Target, a bacterial integron gene cassette protein: MIRSQPWLVIGIIFFGGCGAVQPAVETRPSLATAVSDNRQYVATVTVVGEKYALLLDGDVILGLDAIPTELEFSPTNDALLVVVSGDLYRYDIPARQATRLYEGVLSAEFSPSGQDIDYVDI

Starting design, an 89-residue minibinder: MKPSEVILFFYQRYQQLRRVVEAGGNEELLEEYKRELFRIAAEYRDEEEELAALFRRKIRETGNPRIARRLRNALAAFQFFMEKAREAQ

Structure prediction before any mutation:
Amino acid sequence: MIRSQPWLVIGIIFFGGCGAVQPAVETRPSLATAVSDNRQYVATVTVVGEKYALLLDGDVILGLDAIPTELEFSPTNDALLVVVSGDLYRYDIPARQATRLYEGVLSAEFSPSGQDIDYVDI
Amino acid sequence: MKPSEVILFFYQRYQQLRRVVEAGGNEELLEEYKRELFRIAAEYRDEEEELAALFRRKIRETGNPRIARRLRNALAAFQFFMEKAREAQ
């Protein structure tokens, strides 16, 4: 497995490092924050150019056109639930993959077990 | 706009406001969301009872108590902004 370091930031090549321009994405204040129940992960939303980005421990994991209405880690600490502009995403942390599950979502929540996502549509 | 679209738009802006408040430090964006919530309430104040009924239906339809609580909080905020819109007349 090529283990992506969760703290890598877009546009930085750690190998060689010389002359690398520091990523601008880390210089803006957070517009939203969530911390996993086990406190190992921090998700933040920040401005990137004229849009927003969702970061997980400093790594951009999803581009956003608005601030999420829901941003929540699973109780099992292996996923992040995001609702933005009516789209429901699940980000799988080990796989580093976001999936858009549904459209037209008003609100959503992980089940207590973390195995399911409950939601209310529009 | 349809009642469901009004409820969605209000809920989205209210949840965004809450996120900005919890994160802190962005007073301009906070005030922008507050103005938008007030504008929605002012525009649709004559439909308050119909919209509140729709909020309550969505609350009853969910089996998830945390979603229900968030929707109830949003309904309370909705009624607050509706009261503010009436006071501004």

The starting binder sits mainly on the target's strands and adjoining loops. Its helix 1 runs past target L31, I67, T69 and E70, while helix 4 and the preceding loop cover L106 to E109 and D118 to V120. All structures and outcomes here are computed, with no affinity measurements behind them. Mutations are always in the binder, and each mutant is compared with the baseline, the best design so far.

## Mutant 1

The mutations are Q to E at position 12, which rests on target T69, and G to D at position 24, which has no steady contact. Predicted binding is essentially unchanged. Binder E12 still meets T69 and D24 only grazes the target, so the added charges seem tolerated.

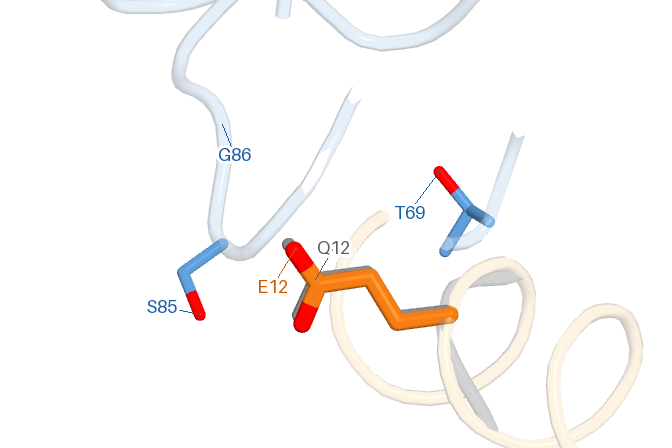
Q to E at position 12 near target T69, with the old side chain gray, the new one orange and target residues blue. Here and below, any dashes link polar atoms that lie close in one sampled model; only those that persist from model to model count as bonds in the text.

## Mutant 2

Next come Y to H at position 11 and T to R at position 62. The tyrosine lies against target L106 and S107 and hydrogen-bonds to E70 and S107; the threonine touches V120. Predicted binding is far weaker, and no reliable pose emerges. Histidine may be too short to replace tyrosine, but the bulky arginine could also be responsible.

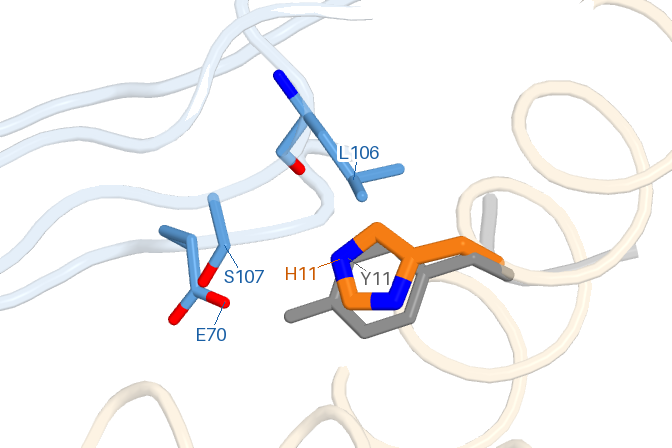
Y to H at position 11, with target E70, L106 and S107.

## Mutant 3

A to S at position 23, against target L31, is paired with R to K at position 70. The arginine forms salt bridges with target E70 and E109 and hydrogen bonds with S107 and the A108 backbone. The pair is expected to enhance affinity, and both mutations enter the baseline.

Serine adds a hydrogen bond to the target's A32 backbone, while lysine keeps both salt bridges and the A108 bond. The binder also shifts, bringing its L17 and F80 onto target I13 and I10. Any of these could help, so neither mutation gets sole credit.

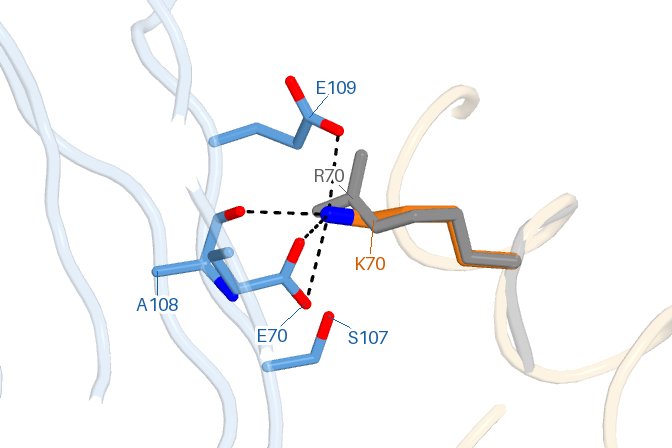
R to K at position 70, with target E70, S107, A108 and E109.

## Mutant 4

This mutant has K to A at position 34, which brushes target I13, and N to Q at position 73, which has no lasting contact. Expected affinity holds level. In a shifted pose, binder A34 and F38 reach target W7 while L17 leaves I13, possibly an even trade. Position 73 stays unengaged.

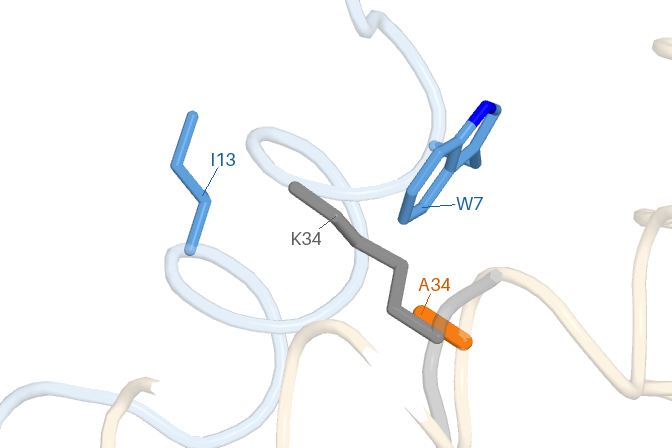
K to A at position 34, with target W7 and I13.

## Mutant 5

S to V at position 4, barely reaching target I122, comes with N to K at position 64, a loop residue hydrogen-bonded to target D118. Predicted binding is weaker. Valine now packs against I122 and lysine makes a salt bridge with D118, but binder K58 leaves V120 and R19 loses its bond to the T69 backbone. The new contacts apparently fail to compensate.

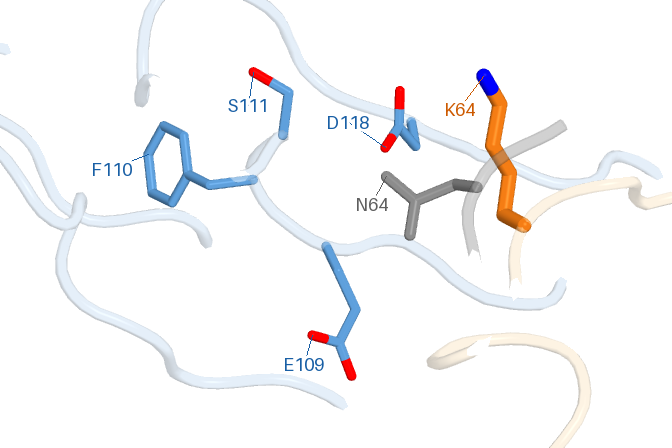
N to K at position 64, with target E109 and D118.

## Mutant 6

Here we have G to Q at position 24, which grazes target Q22, and I to L at position 67, which covers target S107 to E109, D118 and Y119. Together they are expected to reduce affinity. Glutamine finds no partner, and leucine adds V120, but binder L71 loses L106 and S23 trades its A32 bond for one to S30. Leucine's different branching may disturb the fit, though it is not tested alone.

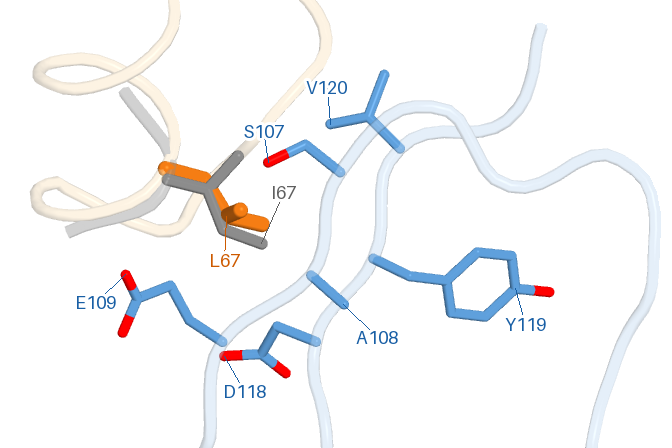
I to L at position 67, with target S107 to E109 and D118 to V120.

## Mutant 7

The only mutation is R to N at position 69, a helix 4 residue with no stable target contact. Predicted binding stays about the same. Asparagine makes none either, suggesting this position contributes little.

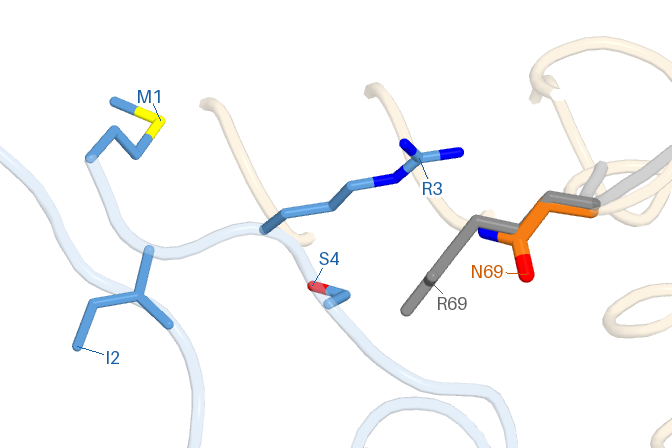
R to N at position 69, with target M1 to S4.

## Mutant 8

L to V at position 29, which packs against target L31, joins K to A at position 34, at the edge of target I13. Predicted binding comes out weaker. The pose moves, alanine meets W7, and binder positions 29 and 23 both lose L31. Since the alanine was tolerated in mutant 4, the shorter valine is the likelier cause.

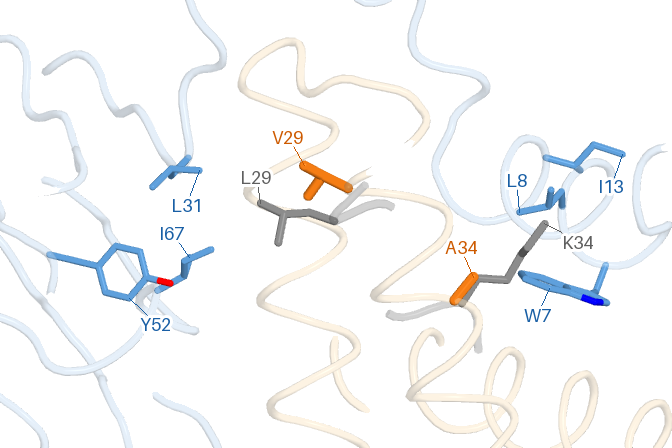
K to A at position 34 and L to V at position 29, with target W7, I13 and L31.

## Mutant 9

N to K at position 64 now appears alone, replacing the hydrogen bond donor to target D118. It is expected to reduce affinity. The salt bridge forms again, and the V120 and T69 contacts lost in mutant 5 are lost again, so lysine is enough to explain that result. A compact polar group probably fits better than a long charged one.

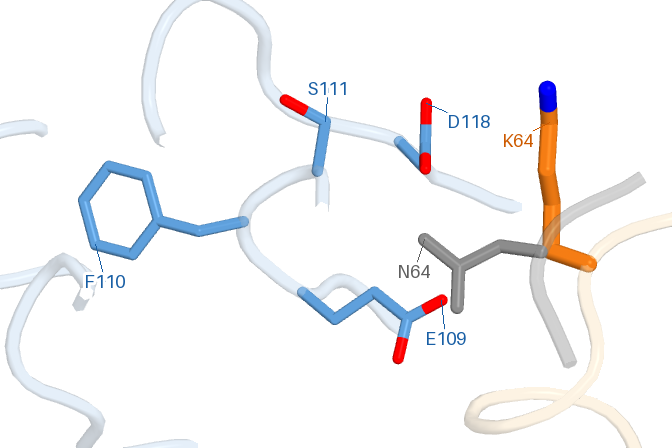
N to K at position 64, with target F110, S111 and D118.

## Mutant 10

The mutations are Y to L at position 11, the residue bonded to target E70 and S107, and Y to W at position 33, which touches target I67. Predicted binding is much weaker. Tryptophan keeps I67, but leucine retains only L106, and the shifted binder loses backbone bonds to T69 and A32. With mutant 2, this points to a need for tyrosine's ring and hydroxyl, although both tests include a second mutation.

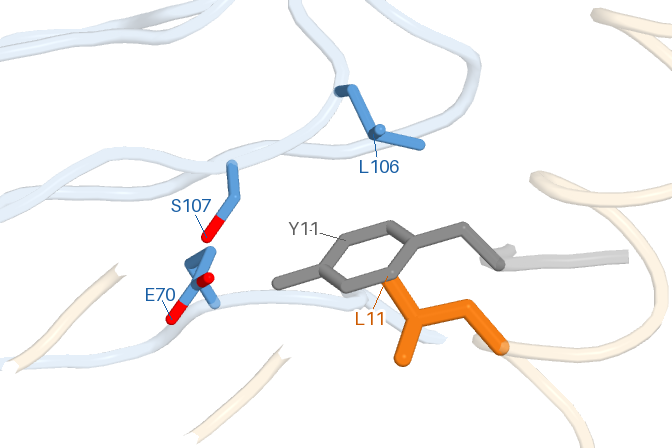
Y to L at position 11, with target E70, L106 and S107.

## Mutant 11

Q to E at position 16 accompanies R to M at position 18. The glutamine hydrogen-bonds to the target's I67 backbone, and the arginine leans on V9. A large reduction in affinity is expected. Both replacements keep their packing, but the I67 bond disappears, as do binder R19's bonds to T69 and E70. Glutamate cannot donate a hydrogen bond to a backbone carbonyl, making it the main suspect.

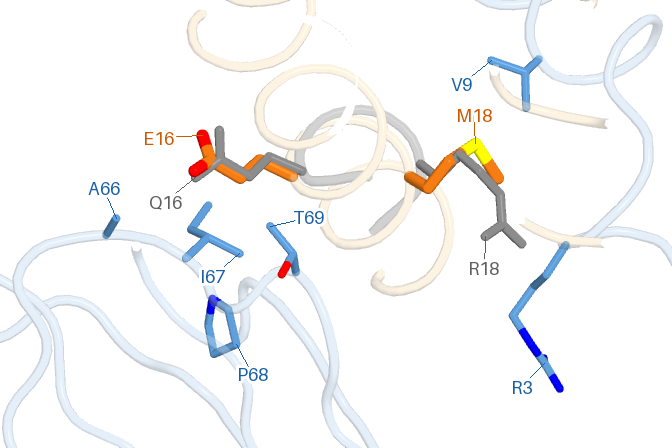
Q to E at position 16 and R to M at position 18, with target V9, I67 and T69.

## Mutant 12

L to F at position 17, on target I13, is combined with F to Q at position 80, on target W7, I10 and F14. Predicted binding hardly moves. The pose shifts and neither new residue holds a contact, so this hydrophobic target helix seems a dispensable partner for these positions.

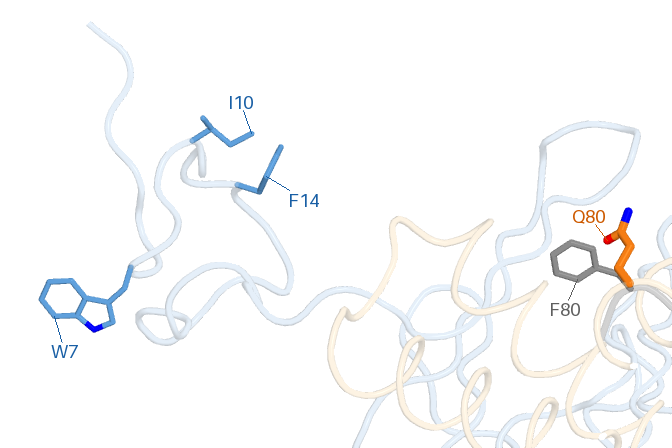
F to Q at position 80, with target W7, I10 and F14.

## Mutant 13

This one is R to H at position 19. The arginine touches target A32, T69, E70 and L71, with a salt bridge to E70 and a hydrogen bond to the T69 backbone. Predicted binding is stronger, and histidine joins the baseline.

It keeps A32 and the T69 bond but gives up the salt bridge. Meanwhile binder Q15 bonds to target E70, S23 bonds to T33, and V20 makes a backbone hydrogen bond with L31. The shorter side chain plausibly lets helix 1 settle more snugly.

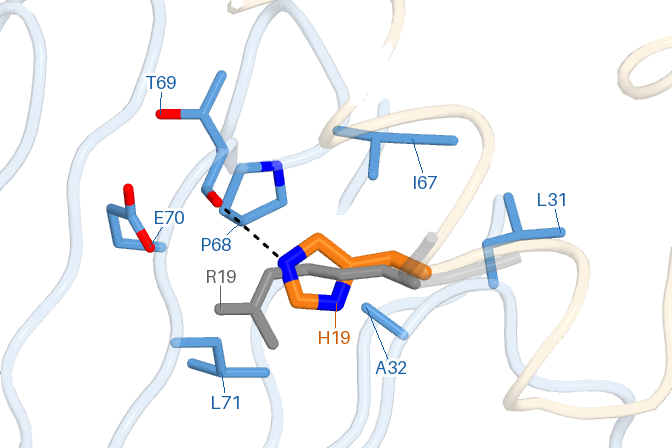
R to H at position 19, with target A32, T69, E70 and L71.

## Mutant 14

K to S at position 34 replaces a lysine that now rests on target F14. No real change in affinity is predicted. Serine meets W7 as the binder rearranges along the target helix, again suggesting interchangeable contacts there.

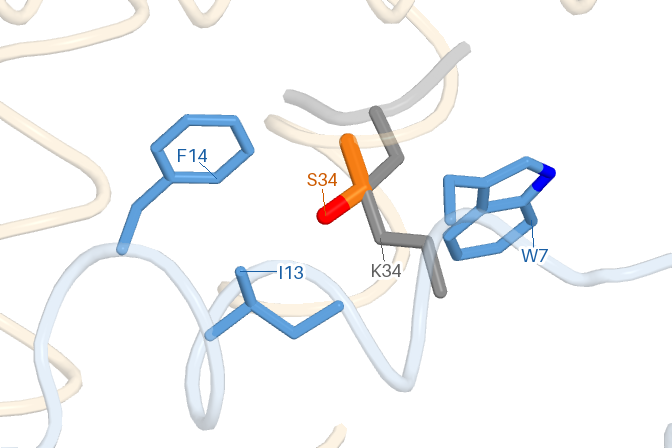
K to S at position 34, with target W7, I13 and F14.

## Mutant 15

Y to Q at position 14, against target V9 and I13, comes with Q to I at position 15, which bonds to target E70 and the T69 backbone. Expected affinity falls. The new glutamine meets F15, while isoleucine touches T69 without either bond. In the altered pose, binder H19 and V20 also lose their backbone partners. Breaking this polar network is a likely cause, though position 14 may contribute.

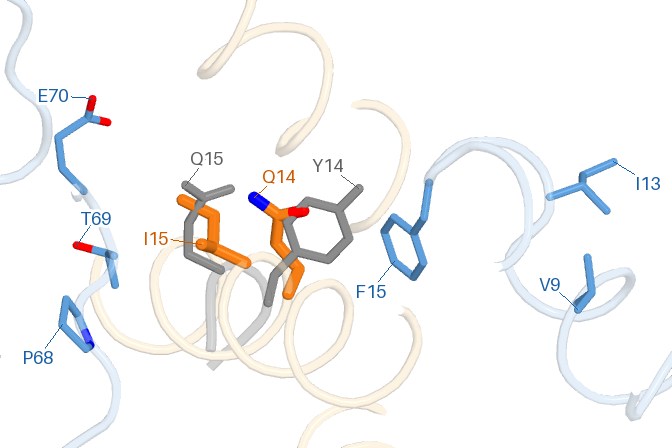
Q to I at position 15 and Y to Q at position 14, with target V9, I13, T69 and E70.

## Mutant 16

The mutations are K to R at position 70, which bridges target E70 and E109, and A to R at position 77, which skims target I10. Predicted binding is weaker. Binder R70 keeps both bridges and adds S107, while R77 finds no partner. The pose shifts and packing on target L106, P6 and I10 drops away; either arginine could be responsible.

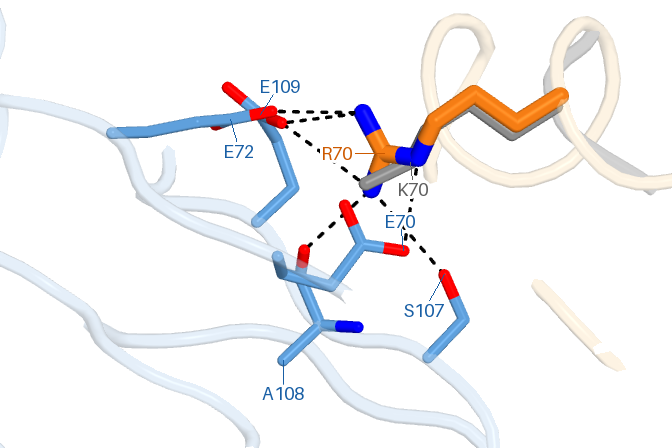
K to R at position 70, with target E70, S107 and E109.

## Mutant 17

L to K at position 8, on target L106 and I122, is paired with S to A at position 23, hydrogen-bonded to target A32 and T33. Predicted binding is comparable to the baseline. Both keep their packing, presumably through its carbon chain in lysine's case. The serine's bonds vanish, so they appear nonessential here.

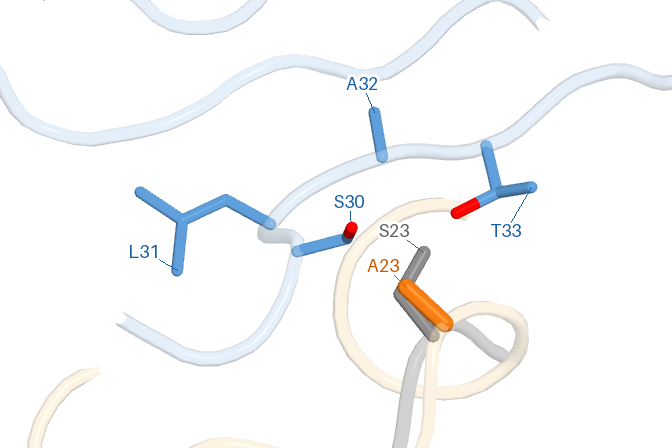
S to A at position 23, with target S30 to T33.

## Mutant 18

Q to L at position 16 swaps the residue bonded to the target's I67 backbone. This is expected to reduce affinity sharply. Leucine packs on I67 and T69 but cannot make the bond, and the binder shifts, losing backbone bonds to L31 and A32. Together with mutant 11, this suggests that glutamine's amide anchors helix 1.

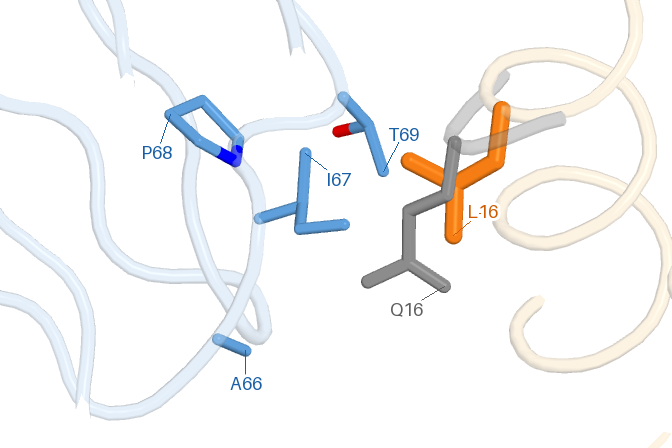
Q to L at position 16, with target I67, P68 and T69.

## Mutant 19

L to A at position 29, on target L31, accompanies K to R at position 70, between target E70 and E109. Predicted binding is far weaker. Arginine keeps the salt bridges, but binder positions 29 and 23 lose L31, echoing mutant 8. Shortening the leucine probably matters, though arginine may add to the loss.

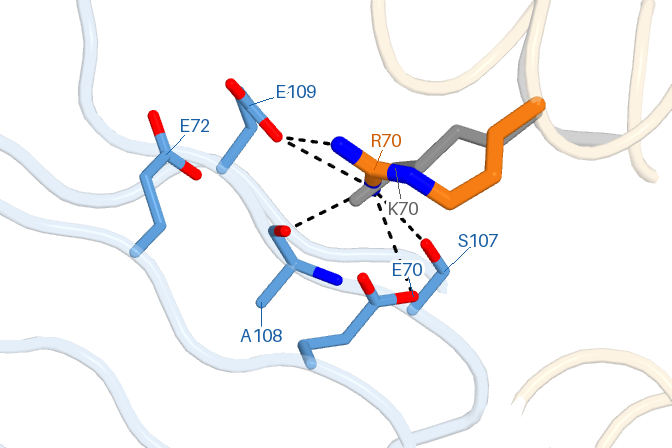
K to R at position 70, with target E70, A108 and E109.

## What the target wants

The best design is mutant 13, with predicted binding much stronger than the start. It carries R to H at position 19, A to S at position 23 and R to K at position 70.

Final design: MKPSEVILFFYQRYQQLRHVVESGGNEELLEEYKRELFRIAAEYRDEEEELAALFRRKIRETGNPRIARKLRNALAAFQFFMEKAREAQ

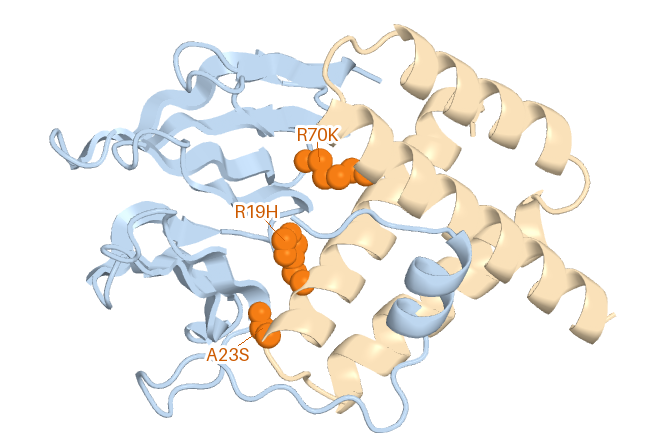
The final complex, target pale blue and binder pale orange, with changed side chains as orange spheres.

The predictions favor neutral hydrogen-bonding side chains along binder helix 1: Q16 for the target's I67 backbone, H19 and probably Q15 for the T69 backbone, and probably Y11 for E70 and S107. Single mutations also support the compact binder N64 beside target D118. With less certainty, they favor a full-length leucine at position 29 against target L31, isoleucine at 67 over the strands, and lysine at 70 between the two glutamates. Position 23 accepts serine or alanine, and positions 34 and 69 look permissive.

Avoid removing the hydrogen bond donor at position 16, shortening position 29, or chasing salt bridges with long side chains at 19 and 64. In these models, preserving bonds to the target's backbone tends to matter more than adding charge pairs.